# A helical minibinder against a bacterial cystatin domain

The target is a cystatin domain-containing protein from Novosphingobium piscinae, possibly just one domain of it. The site spans several strands and adjoining loops, where leucines and a methionine lie among charged, mostly basic side chains.

Target sequence: MPAPPPAAAPVPAAPLVGGFSPVRRGAPELGPVVKAAVAHLTPARHARARLLMAERQVVAGSHYRLLLKLRDGSVWRVMVWQRLDRSLQITEAVRTLS

Starting minibinder, 94 residues: GKAAFLKFLDGYLKKGRKILERAEKAFKKAKGSKKDRARMRRKIKNFRDMLEVLELLRKKVKKLKDEKEFRAFIRENVFFTPEVIERNLRRALQ

Backbone model:
């Protein structure tokens, strides 16, 4: 085949180290990440949250930053580190816009 | 600065409300499977929710007293730079 998917193999299209890029809110990989974030914010409750924004930085796994709106109207920034073994750790949870 | 940021938000909210209105009208006219319509409804709702958050952001920034407080607020709130706002809203209806 004369034209494989071109030039995608070289890394120049990858985000810069430390850069965050948007992640589609319906992306399948976000399910576990959002679930962990919501559970952290509202453990053992009927947690309902709307994911407003999601971004990802690929460094030693993936670091997600999420903007979430809870049922009580509060807005939160949550950072979730998905390690290379896929374990999740909440590294920041801050209420914003209050 | 603060004044320029508020002008950005005012302009973006005005544009965003028009986009939302067009999307809602298009949704009313759209034909499609139950799943396709539900997916579009969720996208519209998410976009509306994001505009509501931008309105809250506008109110918060208006309450900040000076440029020092404004710069500190933006430094600590990574989602609320114009660049991040624009790239995330562009994706909201895609």
């Amino acid at each position: 085949m004369p034209a494989p998917p071109p030039a995608a193999a070289p890394v120049p299209a990858a985000p810069l180290v430390g850069g965050f890029s948007p992640v589609r809110r319906g992306a399948p990989e976000l399910g576990p990440v959002v679930k962990a974030a919501v559970a952290h914010l509202t453990p053992a409750r009927h947690a309902r949250a709307r994911l407003l924004m999601a971004e990802r930085q690929v460094v030693a796994g993936s670091h997600y930053r999420l903007l979430l709106k809870l049922r009580d109207g509060s807005v939160w920034r949550v950072m979730v580190w998905q390690r290379l073994d896929r374990s999740l750790q909440i590294t920041e949870a801050v209420r914003t816009l209050s | 600065g603060k004044a320029a940021f508020l002008k950005f938000l005012d302009g973006y909210l005005k544009k965003g409300r028009k986009i939302l209105e067009r999307a809602e009208k298009a949704f009313k006219k759209a034909k499609g499977s139950k799943k396709d319509r539900a997916r579009m409804r969720r996208k519209i709702k998410n976009f509306r929710d994001m505009l509501e958050v931008l309105e809250l952001l506008r109110k918060k920034v208006k309450k900040l007293k000076d440029e020092k407080e404004f710069r500190a607020f933006i430094r600590e709130n990574v989602f609320f730079t114009p660049e991040v706002i624009e790239r995330n809203l562009r994706r909201a209806l895609q």

All structures and binding changes here are computed from modelled interfaces, not measured. Each step alters the reference, meaning the best design so far. Residues belong to the binder unless marked as the target's.

## Helices 2 and 4

Step 1 puts glutamate in place of Met50 in helix 2 and asparagine in place of Arg87 in helix 4, and ranks lower. Met50 rested against target Leu52 and Met53, while Arg87 lay on target Pro22 and paired with target Glu55. Their replacements only graze the surface, and the binder shifts. Either loss could be responsible.

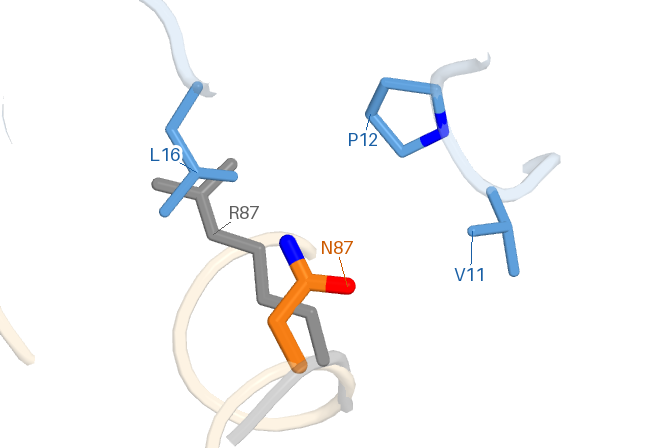
Asparagine in place of Arg87, with the old side chain gray, the new one orange, and target Val11, Pro12 and Leu16 blue. The close-ups each come from a single predicted structure, whose polar contacts are dashed; some don't hold up in repeat predictions, and the text doesn't count them.

With phenylalanine in place of Val84 in helix 4, step 2 has lower predicted affinity. Valine scarcely reached target Glu55; the ring presses against it, the binder moves, and Phe80 leaves target Thr96. The position may have little room for bulk.

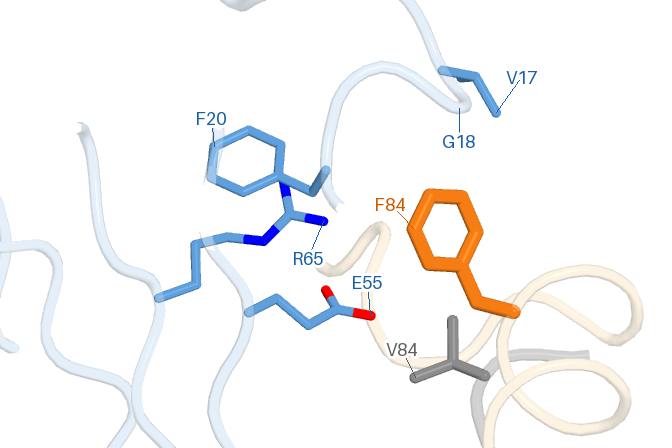
Phenylalanine in place of Val84, near target Phe20, Glu55 and Arg65.

Step 3, asparagine in place of Asp49 in helix 2, is predicted to be helpful and becomes the reference. The salt bridge to target Arg50 becomes a hydrogen bond, and the amide also bonds to the backbone of target Leu51 and lies against target Leu52. Glu52 now pairs with target Arg50, and Val53 gains target Met53 and Leu67. A neutral group able to donate hydrogen bonds probably suits this strand better than a carboxylate.

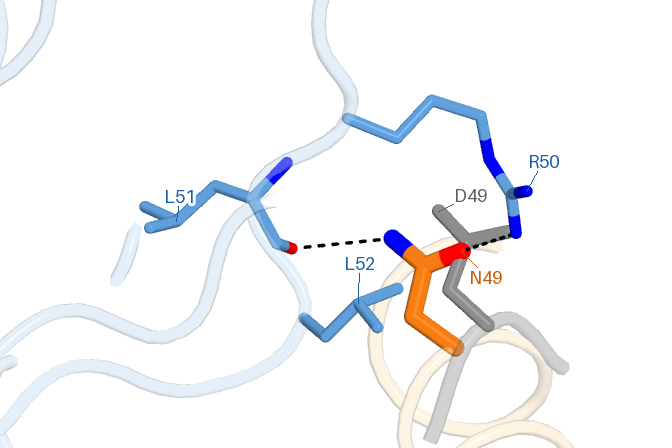
Asparagine in place of Asp49, beside target Arg50, Leu51 and Leu52.

## The loop after helix 3 and its surroundings

Step 4 combines methionine in place of Phe79, in the loop, with threonine in place of Val84. It ranks higher, and both are kept. Methionine retains the ring's contacts with target Met53, Arg65, Leu67 and Arg77 but gives up target Glu55 and Leu66. Threonine, like valine, makes only glancing contact. A flexible chain may fit this patch better, though neither substitution is tested alone.

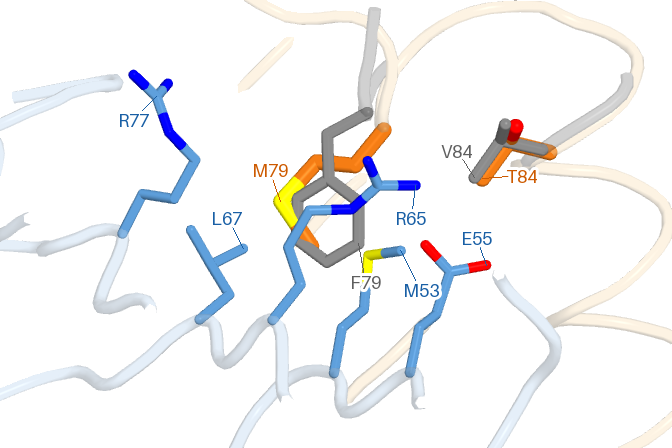
Methionine in place of Phe79 and threonine in place of Val84, with target Met53, Glu55, Arg65, Leu67 and Arg77.

In step 5, aspartate in place of Asn77 in the loop and leucine in place of Pro82 in helix 4 give much lower predicted affinity. Aspartate keeps the hydrogen bond to target Thr96 and turns the one to target Arg77 into a salt bridge. Leucine brushes target Val11, where proline had no lasting contact. However, the binder shifts and Asn49 loses target Leu51 and Leu52, which may outweigh the new charge pair.

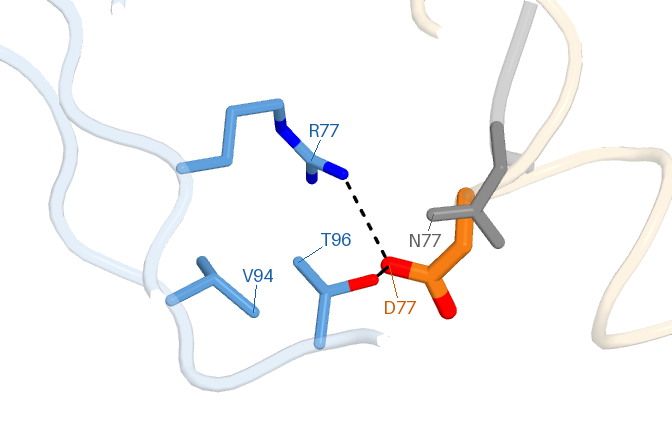
Aspartate in place of Asn77, near target Arg77, Val94 and Thr96.

Step 6 brings aspartate in place of Asn46 in helix 2 and asparagine in place of Val78 in the loop. Predicted affinity is higher, making this the reference. Position 46 loses its hydrogen bond to target Arg25 but stays against it, now with a complementary charge. Asn78 hydrogen-bonds to target Arg65, which valine hardly reached. Either could be the better partner for its arginine.

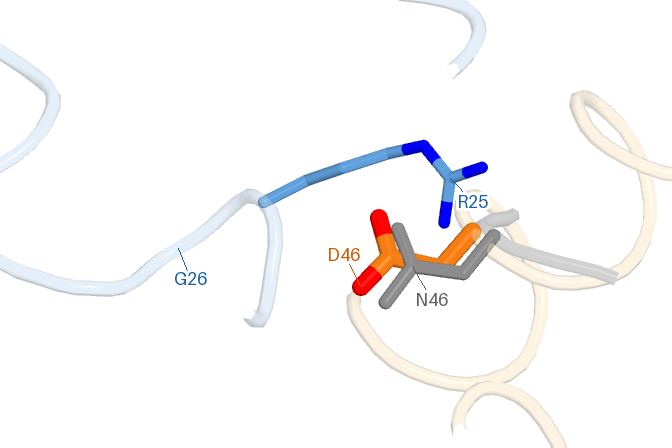
Aspartate in place of Asn46, beside target Arg25 and Gly26.

## Helix 1 and the helix 4 contacts

Glutamate in place of Tyr12 in helix 1, step 7, is predicted to be harmless but brings no gain, so the reference stands. Neither side chain makes a lasting contact with the target.

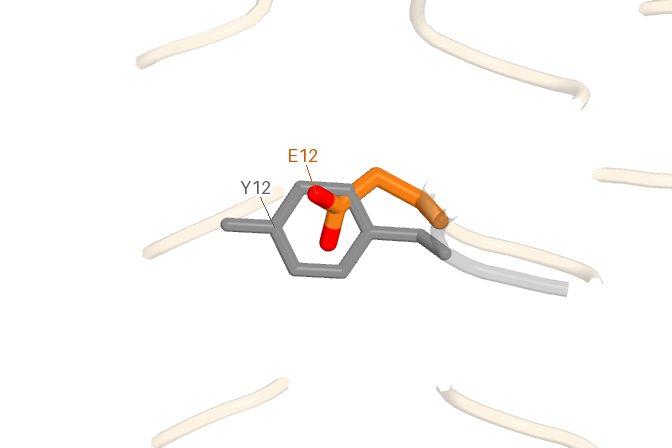
Glutamate in place of Tyr12, with no target residue close enough to draw.

Step 8 tries tyrosine in place of Phe27 in helix 1 and histidine in place of Asn88 in helix 4. It ranks about level and is not kept. Position 27 stays off the interface, while histidine does much the same job as asparagine, touching target Pro22 and Met53 and hydrogen-bonding to target Glu55.

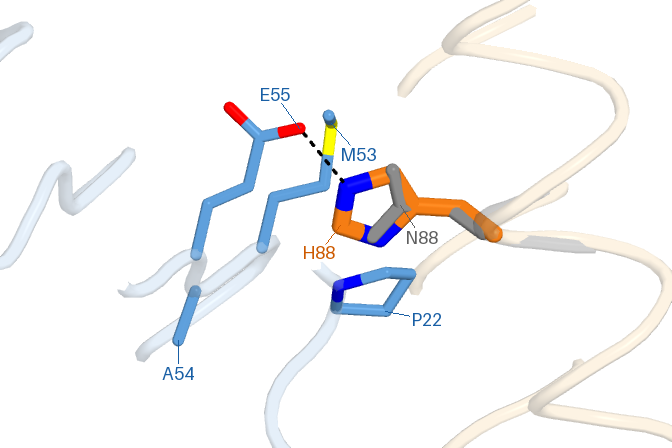
Histidine in place of Asn88, near target Pro22, Met53 and Glu55.

Step 9, with lysine in place of Arg42 in helix 2 and glutamate in place of Arg87, ranks far lower. Position 42 goes from no stable contact to grazing target Gly26. Glu87 still rests on target Pro22 but loses the salt bridge to target Glu55 and the hydrogen bond to the backbone of target Phe20. Reversing the charge near an acid is the likelier cause.

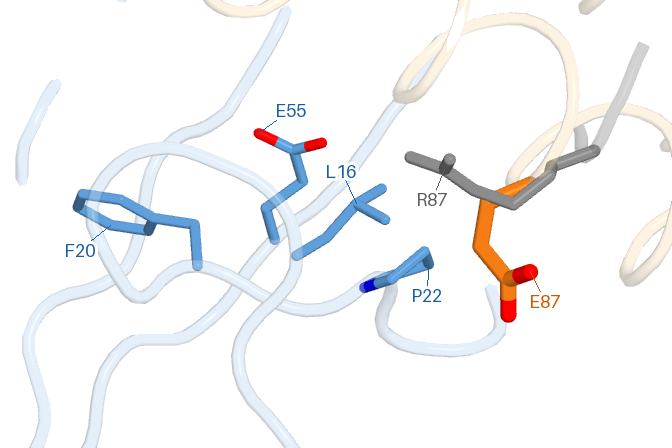
Glutamate in place of Arg87, near target Phe20, Pro22 and Glu55.

## Along the face of helix 2

Glutamate in place of Asp46 and methionine in place of Leu57 make up step 10, which is predicted to be very harmful. The longer acid forms a salt bridge with target Arg25, but methionine only skims target Leu97, where leucine sat snugly. Asn49 moves its backbone bond from target Leu51 to target Leu52, Met79 loses target Leu67, and Arg87 loses target Phe20. These scattered disturbances may add up.

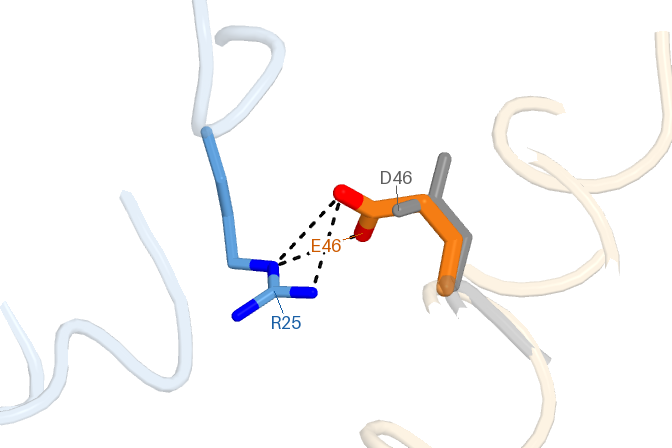
Glutamate in place of Asp46, beside target Arg25.

Step 11 has alanine in place of Glu52 and, in helix 3, histidine in place of Phe73. Predicted affinity is far lower. The salt bridges to target Arg50 and Lys69 vanish, as does the ring's light touch on target Thr96 and Leu97, and Asn49 again switches backbone partners. Losing the acid between two basic residues seems the larger cost.

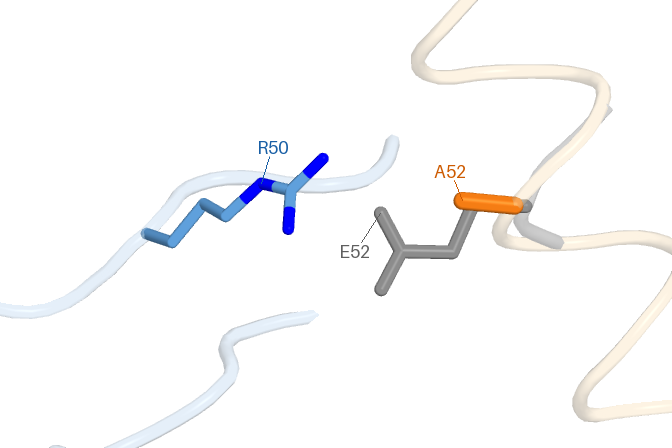
Alanine in place of Glu52, near target Arg50.

For step 12, glutamine in place of both Glu52 and the loop's Phe80 ranks far lower. The model cannot place this binder reliably, so its contacts are unknown. Plausibly it misses the charge that paired with target Arg50 and Lys69, the ring that covered target Leu67 and Leu97, or both.

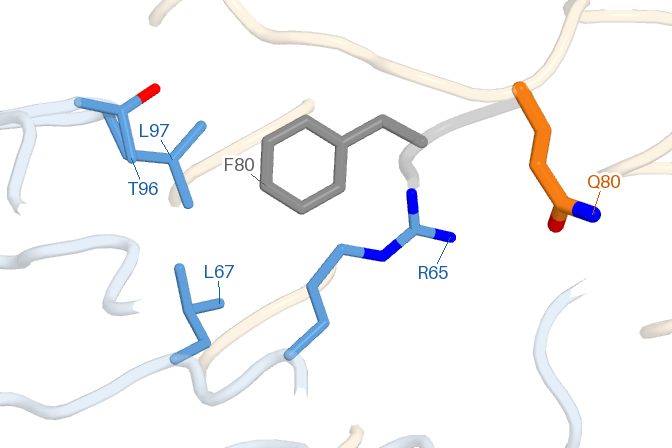
Glutamine in place of Phe80, overlaid on the reference pose with target Arg65, Leu67, Thr96 and Leu97.

Step 13 puts arginine in place of Lys43 and phenylalanine in place of Leu56, a pair predicted to be strongly harmful. Position 43, previously without a stable contact, now brings positive charge near target Arg24. The ring keeps leucine's contact with target Leu97 and adds target Lys69 and Val75. Repulsion or crowding could explain why the extra contact does not pay.

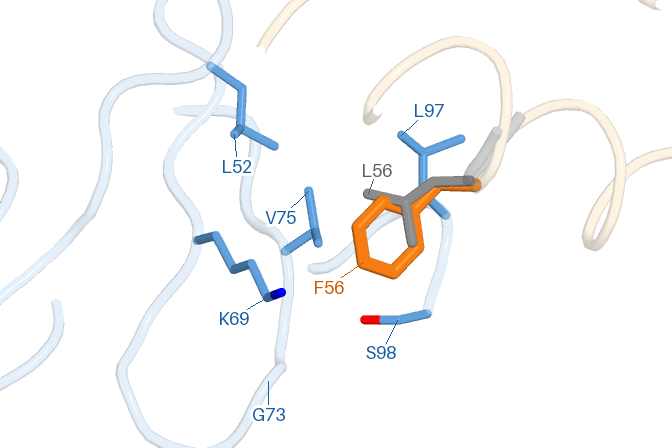
Phenylalanine in place of Leu56, near target Lys69, Val75 and Leu97.

## The loop and the rim

With glycine in place of Asn77 and serine in place of Asn78, step 14 leaves predicted affinity about unchanged, and the reference stays. Serine preserves the hydrogen bond to target Arg65. Glycine gives up those to target Arg77 and Thr96, suggesting that they contribute little.

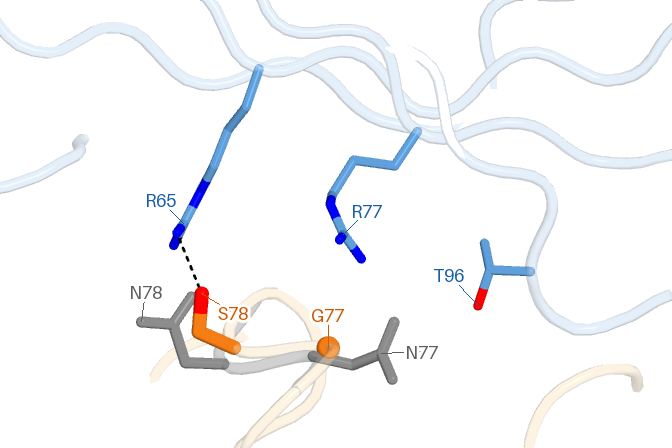
Glycine in place of Asn77 and serine in place of Asn78, with target Arg65, Arg77 and Thr96.

Step 15, tyrosine in place of Glu76 in helix 3 and tryptophan in place of Asn78, ranks lower. Where glutamate only brushed target Arg77, Tyr76 makes a backbone hydrogen bond to it and touches target Val94. Tryptophan lies against the target's Arg65 and Met79 but lacks the hydrogen bond to that arginine, which may matter more than added surface.

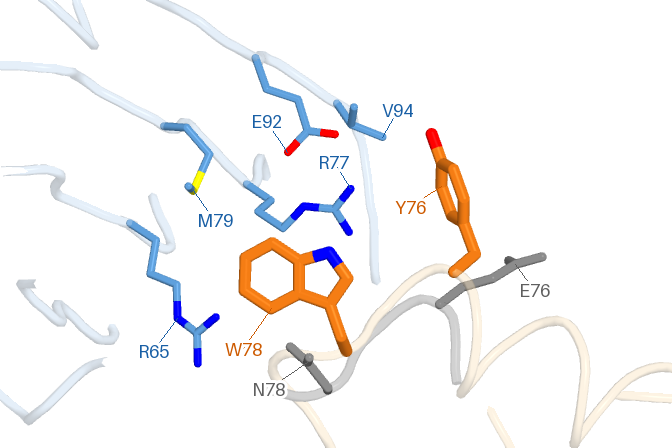
Tyrosine in place of Glu76 and tryptophan in place of Asn78, with target Arg65, Arg77, Met79 and Val94.

Proline in place of Arg42, step 16, is predicted to be harmless and is not carried forward. Neither residue holds a contact with the target. Proline often disrupts helices, but no penalty shows here.

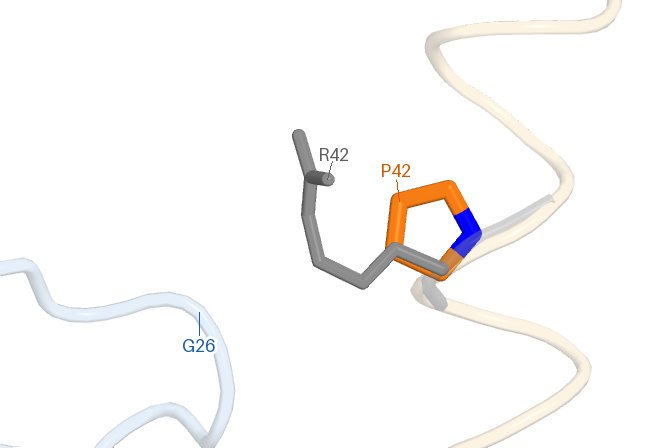
Proline in place of Arg42, near target Gly26.

## The whole interface

The best design is the reference from step 6, which ranks far higher than the start. Its new residues are Asp46, Asn49, Asn78, Met79 and Thr84.

Final sequence: GKAAFLKFLDGYLKKGRKILERAEKAFKKAKGSKKDRARMRRKIKDFRNMLEVLELLRKKVKKLKDEKEFRAFIRENNMFTPETIERNLRRALQ

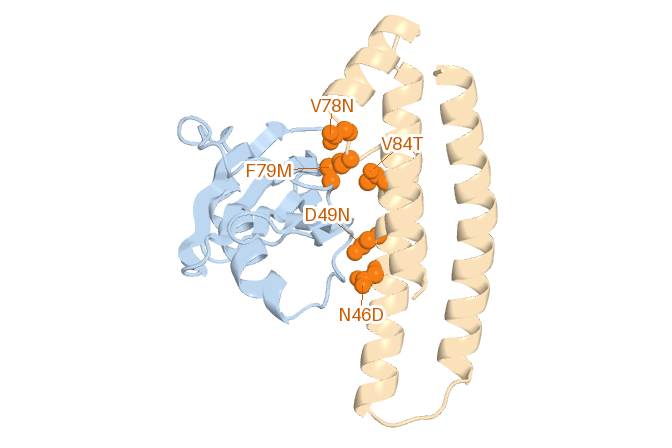
The final complex, with the target pale blue, the binder pale orange and the substituted side chains as orange spheres.

The predictions favor a hydrophobic centre, with Met50, Val53, Leu56, Leu57, Met79 and Phe80 covering target Leu52, Met53, Leu67 and Leu97. Beside it they favor a neutral amide at 49, the only gain traced to a single substitution; its bond to the backbone of target Leu51 is missing in several designs that rank far lower.

Paired substitutions suggest the rest: an acid at 52 for target Arg50 and Lys69, arginine at 87 for target Glu55, a short acid at 46 by target Arg25, and a small hydrogen-bonding residue at 78 for target Arg65. Positions 12, 27, 42, 77 and 88 tolerate at least some change.

The predictions disfavor an aromatic ring at 84 and, less certainly, large rings at 56 or 78, polar replacements in the hydrophobic centre, and like charges facing target Arg24 or Glu55. They do not reward a new salt bridge that comes at the expense of established contacts.